Mutating a nanobody against a Spirochaetales response regulatory domain

The target is a response regulatory domain-containing protein from Spirochaetales.

Target sequence: MKTIRNVLILVDEADTIKEVGRQLASYMAPVHVAIVDAADFAATDLLPADAYFLGCQEPHPARFCEVERVLKGINLAGRPCGLFTLSSKSAIEYLRSISQDAELAVFSEPLFFESLKPVDRAPKVKAWVHAVLGRS

Starting nanobody, numbered sequentially along its chain: QVQLVESGGGLVQVGGSLRLSCVVSGSISSDYNIGWYRQAPGKRREMVADIFSSGVLVYAGSVKGRFTISRDNAKKTSYLQMNNVKPEDTGVYYCRLEYDGDYWGQGTQVTVSS

Computed backbone of the complex, before any changes:
């Protein structure tokens, strides 16, 4: 049984994406979570984590350039990964493209936070986080 | 009705340590999230660390491994232990409490000197 104790959440500069990241973290107990703006990312952020969440509202290659560079040169095979955005299919496609080379176990269903009705957000986001982390 | 009072700020040498405290006053349960944000001159306020009522600990990447957040529910107090401080840690540190809304403290200045 794999125990997830450390989670990395990579985000862009958008305050709303960062707040979604905080909401994801709220459902992960007990876990140590690092929320890292992609512009501040360093390769040493990746290896301690047991699971990963990548989120942005728009493709942002300049902001994610170090993330992209490091993911191309590392193997994180089997570690769970969830992709999230507010409403942007192109953001999900971008995040998937930069995560492919690291062999992350990317959960098949990305989270489109704004596609959820407000009354459904808490239970559906919680369920999604647990699904990504392999919890029931 | 809910008030937050930070303390423990001040001058600290590079590589040194400092401990911030945030005391929550008012009639509320322990079902709140509490954390620390900071703002350097000319920069946006950024999250430093959060501790959720569920026990989840969240850190900004820039402080993970150096700072430790904790809480004592009996004393309604959150602590931020700052170790191995760097010049970029300089700023005003604000306590934030999330309960039935957002509450903020007045801020406490932390200045890291060489």
């Amino acid at each position: 049984m794999k125990t997830i104790r450390n989670v990395l959440i990579l985000v862009d500069e958008a305050d709303t994406i960062k707040e979604v990241g905080r909401q994801l973290a709220s459902y992960m107990a007990p876990v140590h979570v690092a929320i890292v703006d992609a512009a501040d990312f360093a390769a040493t952020d990746l290896l301690p984590a047991d699971a990963y969440f990548l989120g942005c509202q728009e493709p942002h290659p300049a902001r994610f350039c170090e993330v992209e560079r490091v993911l191309k040169g590392i193997n994180l095979a089997g570690r769970p990964c969830g992709l999230f955005t507010l409403s942007s299919k192109s953001a999900i496609e971008y995040l998937r493209s930069i995560s492919q080379d690291a062999e992350l176990a990317v959960f098949s269903e990305p989270l489109f936070f704004e596609s959820l009705k407000p009354v459904d957000r808490a239970p559906k986001v919680k369920a999604w986080v647990h699904a990504v982390l392999g919890r029931s | 009705q809910v008030q937050l009072v930070e303390s423990g700020g001040g001058l600290v040498q590079v590589g040194g340590s400092l401990r911030l405290s945030c005391v929550v006053s008012g009639s509320i349960s322990s079902d709140y999230n509490i954390g620390w944000y900071r703002q350097a001159p000319g920069k946006r306020r950024e999250m430093v660390a959060d501790i959720f009522s569920s026990g989840v600990l969240v850190y900004a990447g820039s402080v993970k491994g150096r700072f430790t957040i904790s809480r004592d529910n009996a004393k309604k107090t959150s602590y931020l232990q700052m170790n191995n401080v760097k010049p970029e840690d300089t700023g005003v540190y604000y306590c934030r409490l999330e309960y039935d809304g957002d509450y903020w403290g007045q801020g406490t200045q932390v200045t890291v000197s060489s």

All structures and outcomes here are computed predictions, and none has been confirmed by experiment.

Trial 1. Here is the call for histidine in place of Arg96 and tyrosine in place of Glu98, both in the nanobody's CDR3: predicted binding is sharply down. In the starting design, Arg96 forms a salt bridge with the target's Glu19, despite lying near the like-charged target Arg22, and Glu98 forms one with Arg22. The variant has no reliable pose. Losing two charge pairs is a plausible cause, though their shares cannot be separated.

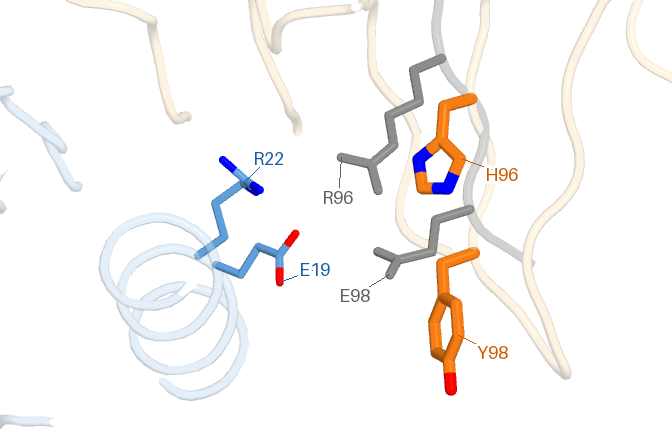
Histidine in place of Arg96 and tyrosine in place of Glu98 near target Glu19 and Arg22, with old side chains gray, new ones orange and target residues blue. Dashes in these pictures mark polar contacts in a single prediction; the description keeps to bonds found in a majority of the models.

Trial 2. With glycine in place of Asp50, in CDR2, the modelled complex seems far more loosely bound. Asp50 supplies a second salt bridge to the target's Arg22. Glycine has no side chain to offer, and the variant cannot be placed with confidence. This lone mutation suggests that position 50 needs a polar group that reaches the arginine.

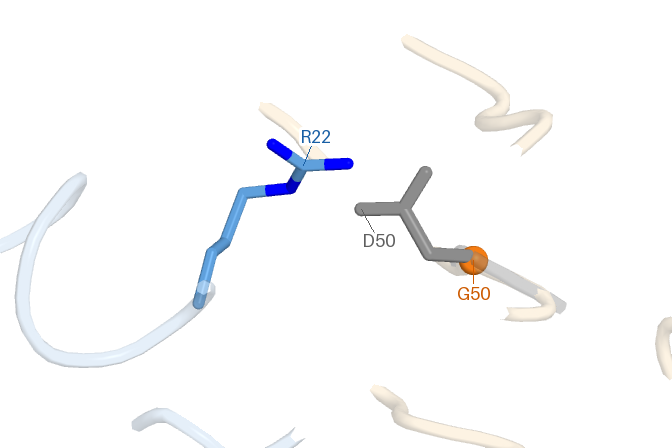
Glycine in place of Asp50, laid onto the earlier design's pose beside target Arg22.

Trial 3. Predicted consequence of tyrosine in place of Leu57 and alanine in place of Tyr59, both in CDR2: greatly weakened binding. Leu57 rests against the target's His32, and the two original residues make backbone hydrogen bonds to a target strand, Leu57 with Val33 and Tyr59 with Val33 and Ile35. No dependable pose emerges. Side chains can influence how well backbones pair, so either mutation may upset the arrangement.

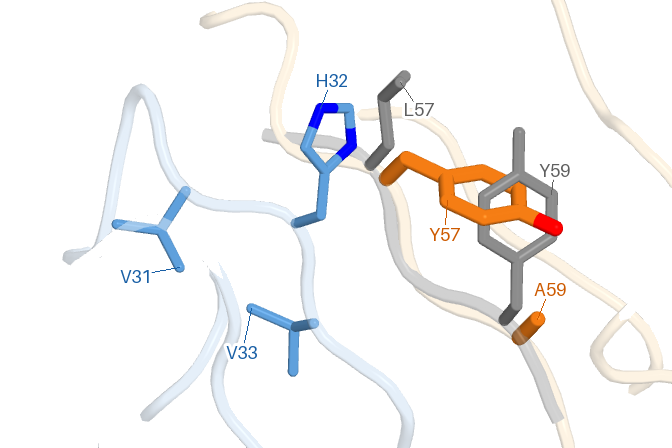
Tyrosine in place of Leu57 and alanine in place of Tyr59, with target Val31, His32 and Val33.

Trial 4. Under asparagine in place of Phe52 in CDR2 and phenylalanine in place of Arg96, predicted binding to the target is much worse. Phe52 lies against Ser26 on a target helix, and asparagine offers less nonpolar surface to cover it. Phenylalanine cannot reproduce Arg96's salt bridge to the target's Glu19. The variant's position is uncertain, and either loss could be responsible.

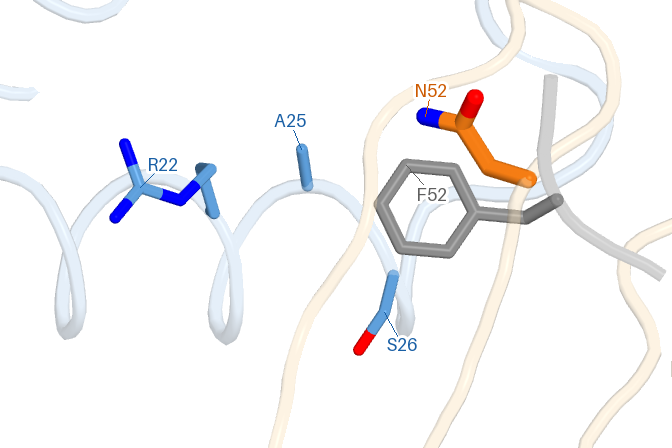
Asparagine in place of Phe52, with target Arg22, Ala25 and Ser26.

Trial 5. For binding to the target, aspartate in place of Phe52 together with tyrosine in place of Glu98 is predicted to be very harmful. The first mutation puts a short, charged group where a ring covered the target's Ser26, and the second removes a salt bridge to the target's Arg22. Again there is no trustworthy pose, and the starting design remains the running best.

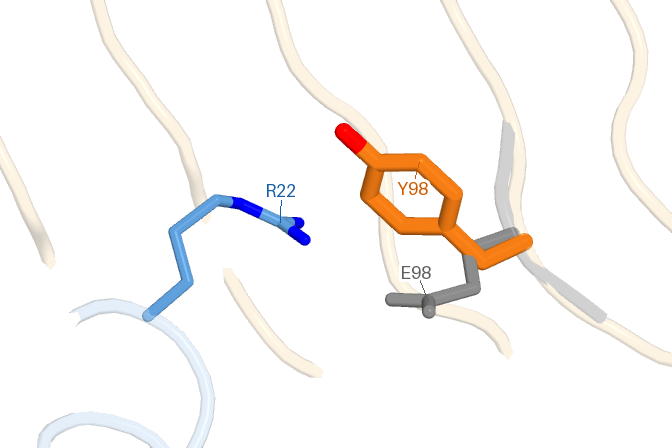
Tyrosine in place of Glu98, laid onto the earlier design's pose beside target Arg22.

Trial 6. Here is the call for aspartate in place of Tyr59: predicted binding is up. Position 59 keeps its backbone hydrogen bonds to the target's Val33 and Ile35 and adds a hydrogen bond to the target's His32. A carboxylate is a good acceptor for a histidine ring's NH, and this gain apparently outweighs a lost contact between framework Lys64 and the target's Ala34. Asp59 is carried into the new running best.

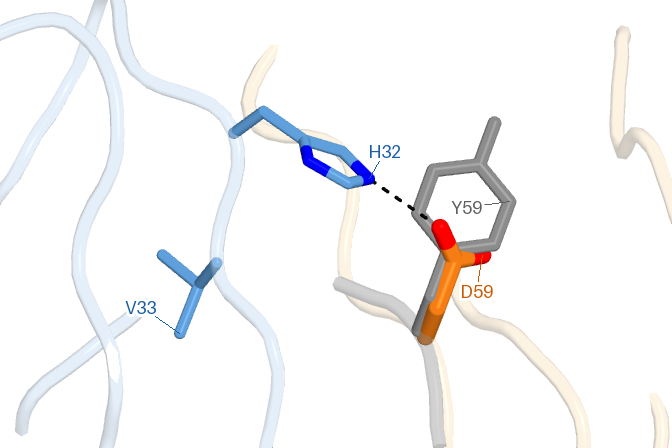
Aspartate in place of Tyr59, with target His32 and Val33.

Trial 7. With threonine in place of Asp50 and threonine in place of Val56, both in CDR2, the modelled complex seems more tightly bound. Position 50 trades its salt bridge to the target's Arg22 for a hydrogen bond, so a charge is not essential there. Val56 simply leans on the target's Ala29, whereas the similarly shaped Thr56 hydrogen-bonds to that residue's backbone and touches target Val31. Elsewhere, the nanobody's Phe52 gains contact with target Ala25, and its Glu98 comes near the like-charged target Glu19. Both threonines join the running best, although this trial cannot divide the credit.

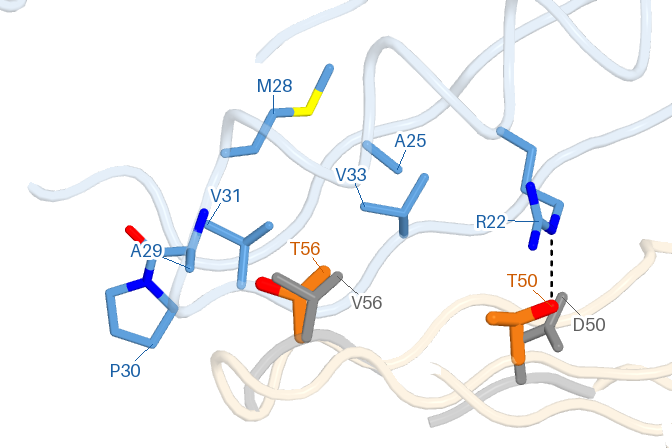
Threonine in place of both Asp50 and Val56, with target residues including Arg22, Ala29 and Val31.

Trial 8. Predicted consequence of glycine in place of Val58, in CDR2, and tyrosine in place of Asp59: greatly weakened binding. Val58 nestles against the target's Val33 and Ile35, while Asp59 holds the hydrogen bond to the target's His32. No convincing pose remains. The starting design tolerates Tyr59, so suspicion falls more on glycine, which removes hydrophobic packing and loosens the backbone, but its effect is not isolated.

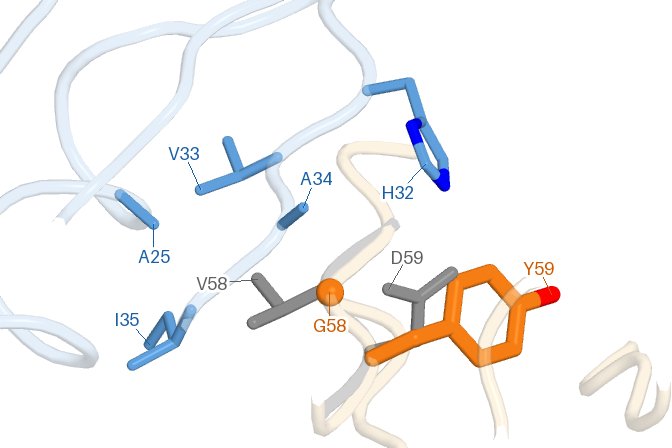
Glycine in place of Val58 and tyrosine in place of Asp59, laid onto the earlier design's pose beside target His32, Val33 and Ile35.

Trial 9. Under glutamate in place of Thr50 and methionine in place of Phe52, predicted binding to the target is better. Where threonine makes a hydrogen bond to the target's Arg22, the longer glutamate lies against it and restores a salt bridge. Met52 keeps phenylalanine's contacts with the target's Ala25 and Ser26 but leaves Arg22. A flexible nonpolar chain may cover the helix while giving the glutamate room. The pair is carried forward, so the running best now has Glu50, Met52, Thr56 and Asp59.

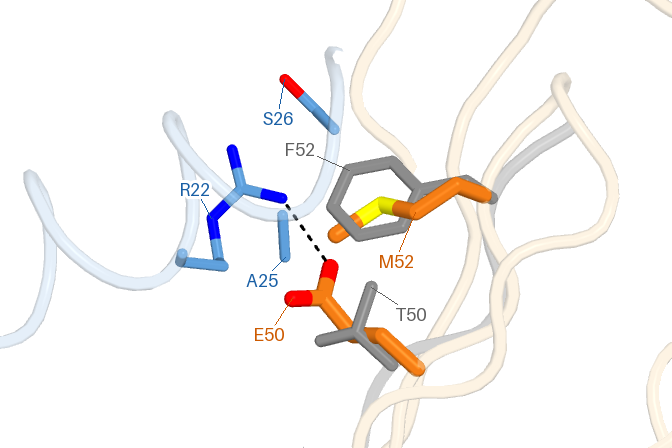
Glutamate in place of Thr50 and methionine in place of Phe52, with target Arg22, Ala25 and Ser26.

Trial 10. For binding to the target, histidine in place of Asn33 in CDR1 together with methionine in place of Ser54 in CDR2 is predicted to be harmful. Either residue at position 33 only grazes the target's Arg22 and Ser26. Ser54 brushes the target's Met28 and Pro30, while Met54 settles against target Ala29. The nanobody's Thr56 gains packing on target Ala29 and Val33 but loses backbone partners at Met28 and Val31, to which it hydrogen-bonds in the running best. That exchange may be the cost.

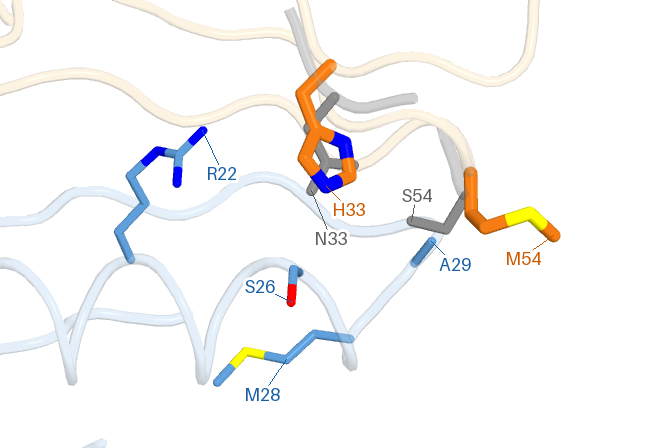
Histidine in place of Asn33 and methionine in place of Ser54, with target Arg22, Ser26, Met28 and Ala29.

Trial 11. Here is the call for alanine in place of Thr56: predicted binding is down. Thr56 hydrogen-bonds to the backbone of the target's Met28, Ala29 and Val31, whereas alanine merely touches Ala29. The nanobody's Val58 also loses contact with target Val33. New contacts from its Met52 to target Arg22 and its Ser54 to the backbone of target Ser26 do not compensate. This single mutation suggests that the threonine hydroxyl helps anchor the target loop.

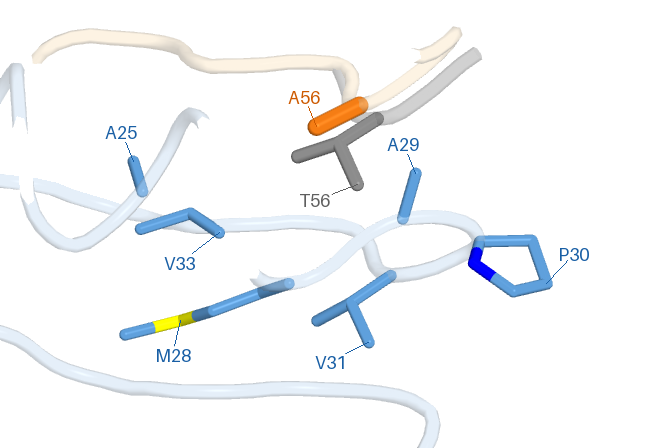
Alanine in place of Thr56, with target residues including Met28, Ala29 and Val31.

Trial 12. With histidine in place of Asn33 and alanine in place of Thr56, the modelled complex seems more loosely bound. His33 stays at the fringe, scarcely meeting the target's Arg22 and Ser26. Ala56 again gives up the hydrogen bonds to the target loop, and the nanobody's Ser54 again finds the backbone of Ser26. Alanine alone is already unfavorable, and histidine does not rescue it.

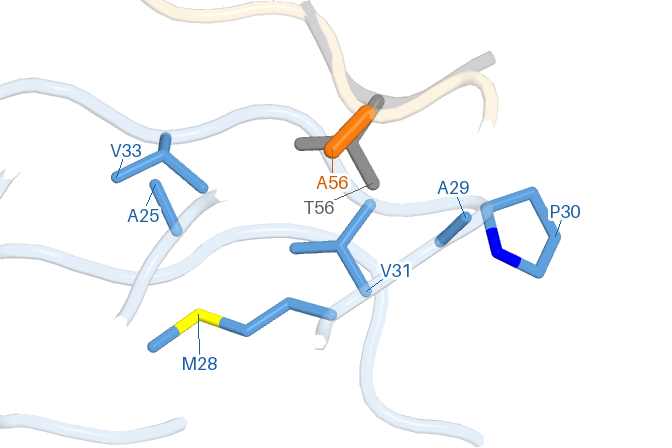
Alanine in place of Thr56, beside the target segment from Met28 to Val31.

Trial 13. Predicted consequence of threonine in place of Asp31, in CDR1, and methionine in place of Ser54: weakened binding. Position 31 has no consistent target contact before or after, and position 54 still only skims the target's Met28 and Pro30. The nanobody's Met52 and Thr56 even gain packing, on target Arg22 and Val33 respectively. The contacts do not explain this result. Met54 recurs from trial 10 but is never tested alone.

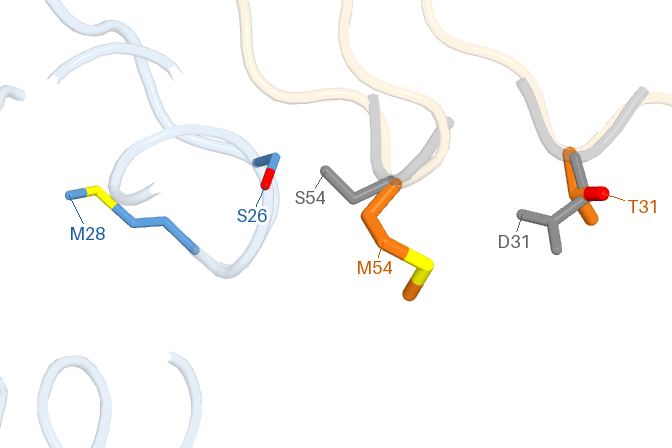
Threonine in place of Asp31 and methionine in place of Ser54, with target Ser26 and Met28.

Trial 14. Under alanine in place of Leu57, predicted binding to the target is worse. Both residues make the same backbone hydrogen bonds to the target's Val31 and Val33, so the contacts give no explanation. One possibility is that leucine better supports the extended shape needed for strand pairing, since alanine tends to favor helices.

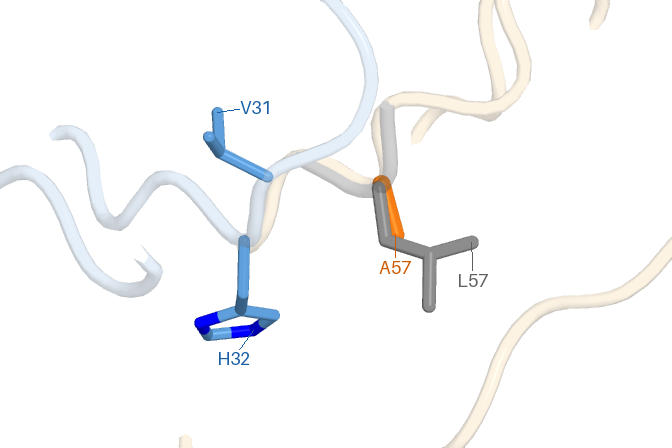
Alanine in place of Leu57, with target Val31 and His32.

Trial 15. For binding to the target, isoleucine in place of Val58 together with glutamine in place of Glu98 is predicted to be very harmful. The larger Ile58 keeps contact with the target's Ile35 but meets target Ala25 instead of Val33. Gln98 reduces the salt bridge with the target's Arg22 to a hydrogen bond. Both mutations look conservative, yet altered packing, lost charge or both could account for the large drop.

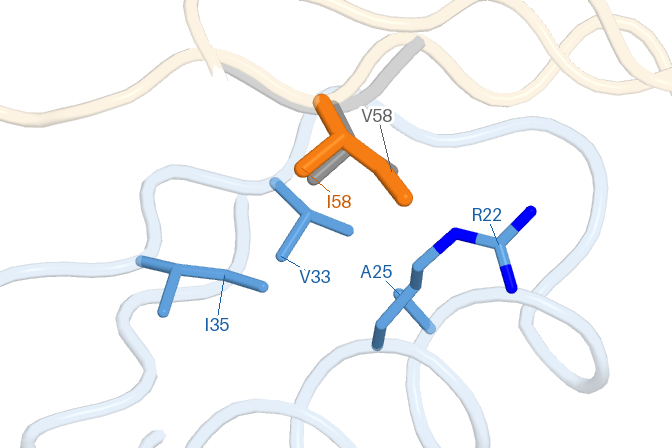
Isoleucine in place of Val58, with target Arg22, Ala25, Val33 and Ile35.

Trial 16. Here is the call for isoleucine in place of Thr56: predicted binding is sharply down. Isoleucine has no hydroxyl for the backbone of the target's Met28, Ala29 and Val31, and the variant has no reliable pose. Valine and alanine also lack that group yet still dock, so the added bulk probably crowds the loop as well.

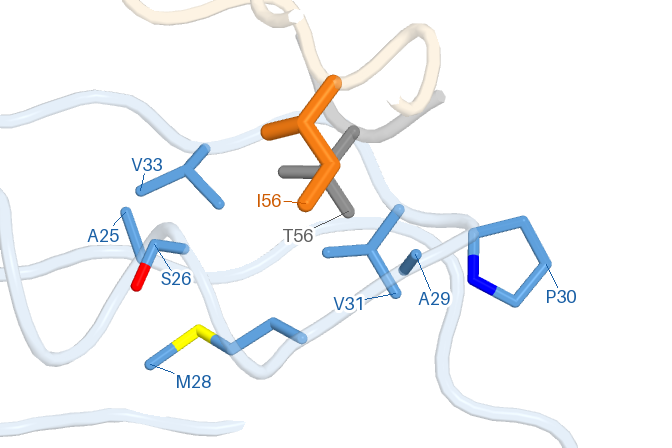
Isoleucine in place of Thr56, with target residues including Met28, Ala29, Val31 and Val33.

Trial 17. With serine in place of Leu57 and tyrosine in place of Glu98, the modelled complex seems far more loosely bound. Leu57 pairs through its backbone with the target's Val31 and Val33, and Glu98 forms a salt bridge with target Arg22. The variant cannot be confidently positioned. Shrinking Leu57 is unfavorable in trial 14 and every variant with Tyr98 fares badly, so both mutations are suspect.

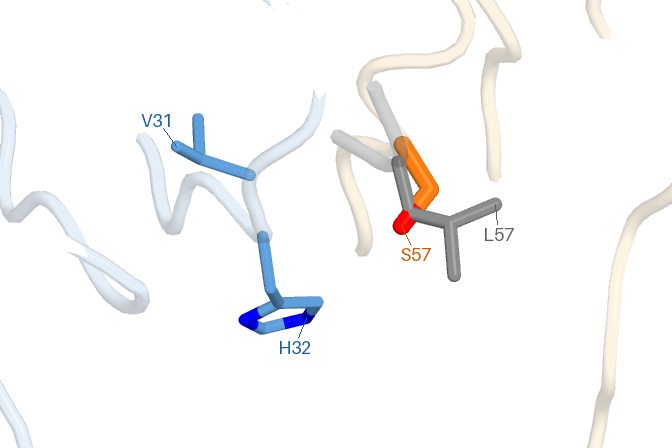
Serine in place of Leu57, with target Val31 and His32.

The best design overall comes from trial 9 and carries Glu50, Met52, Thr56 and Asp59. It is predicted to bind far better than the starting nanobody, with moderate confidence in the modelled interface.

Final sequence: QVQLVESGGGLVQVGGSLRLSCVVSGSISSDYNIGWYRQAPGKRREMVAEIMSSGTLVDAGSVKGRFTISRDNAKKTSYLQMNNVKPEDTGVYYCRLEYDGDYWGQGTQVTVSS

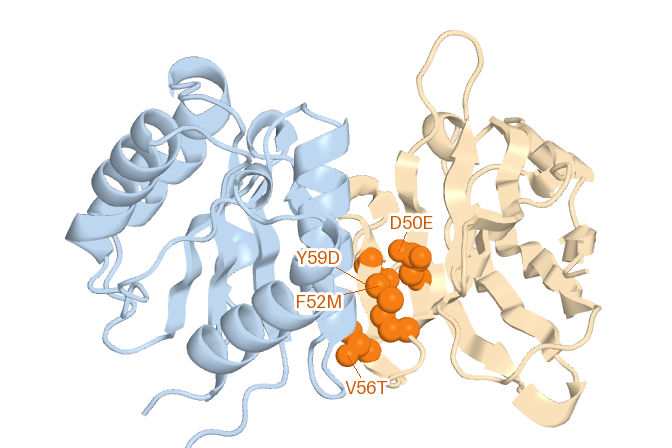
The whole final complex, with the target pale blue, the nanobody pale orange and the side chains that differ from the start as orange spheres.

The predictions favor a binder that pairs its backbone with the target from Val31 to Ile35, here through nanobody positions 57, 59 and 61. Along that stretch, they favor leucine at 57, valine at 58 against target Val33 and Ile35, and aspartate at 59 for target His32. Position 56 does best with threonine, small enough to fit the target loop and able to hydrogen-bond to its backbone.

On the target helix, the favored design meets Arg22 with Glu50 and Glu98, pairs Glu19 with Arg96, and covers Ala25 and Ser26 with nonpolar Met52. Framework Arg44 and Met47 contact target Asp15 and Ile35, but their importance is untested.

The clearest things to avoid, each predicted from a single mutation, are glycine at 50, alanine or isoleucine at 56, and alanine at 57. Paired mutations argue less firmly against removing the charges at 96 and 98, putting a small polar residue at 52, resizing Val58 or placing methionine at 54.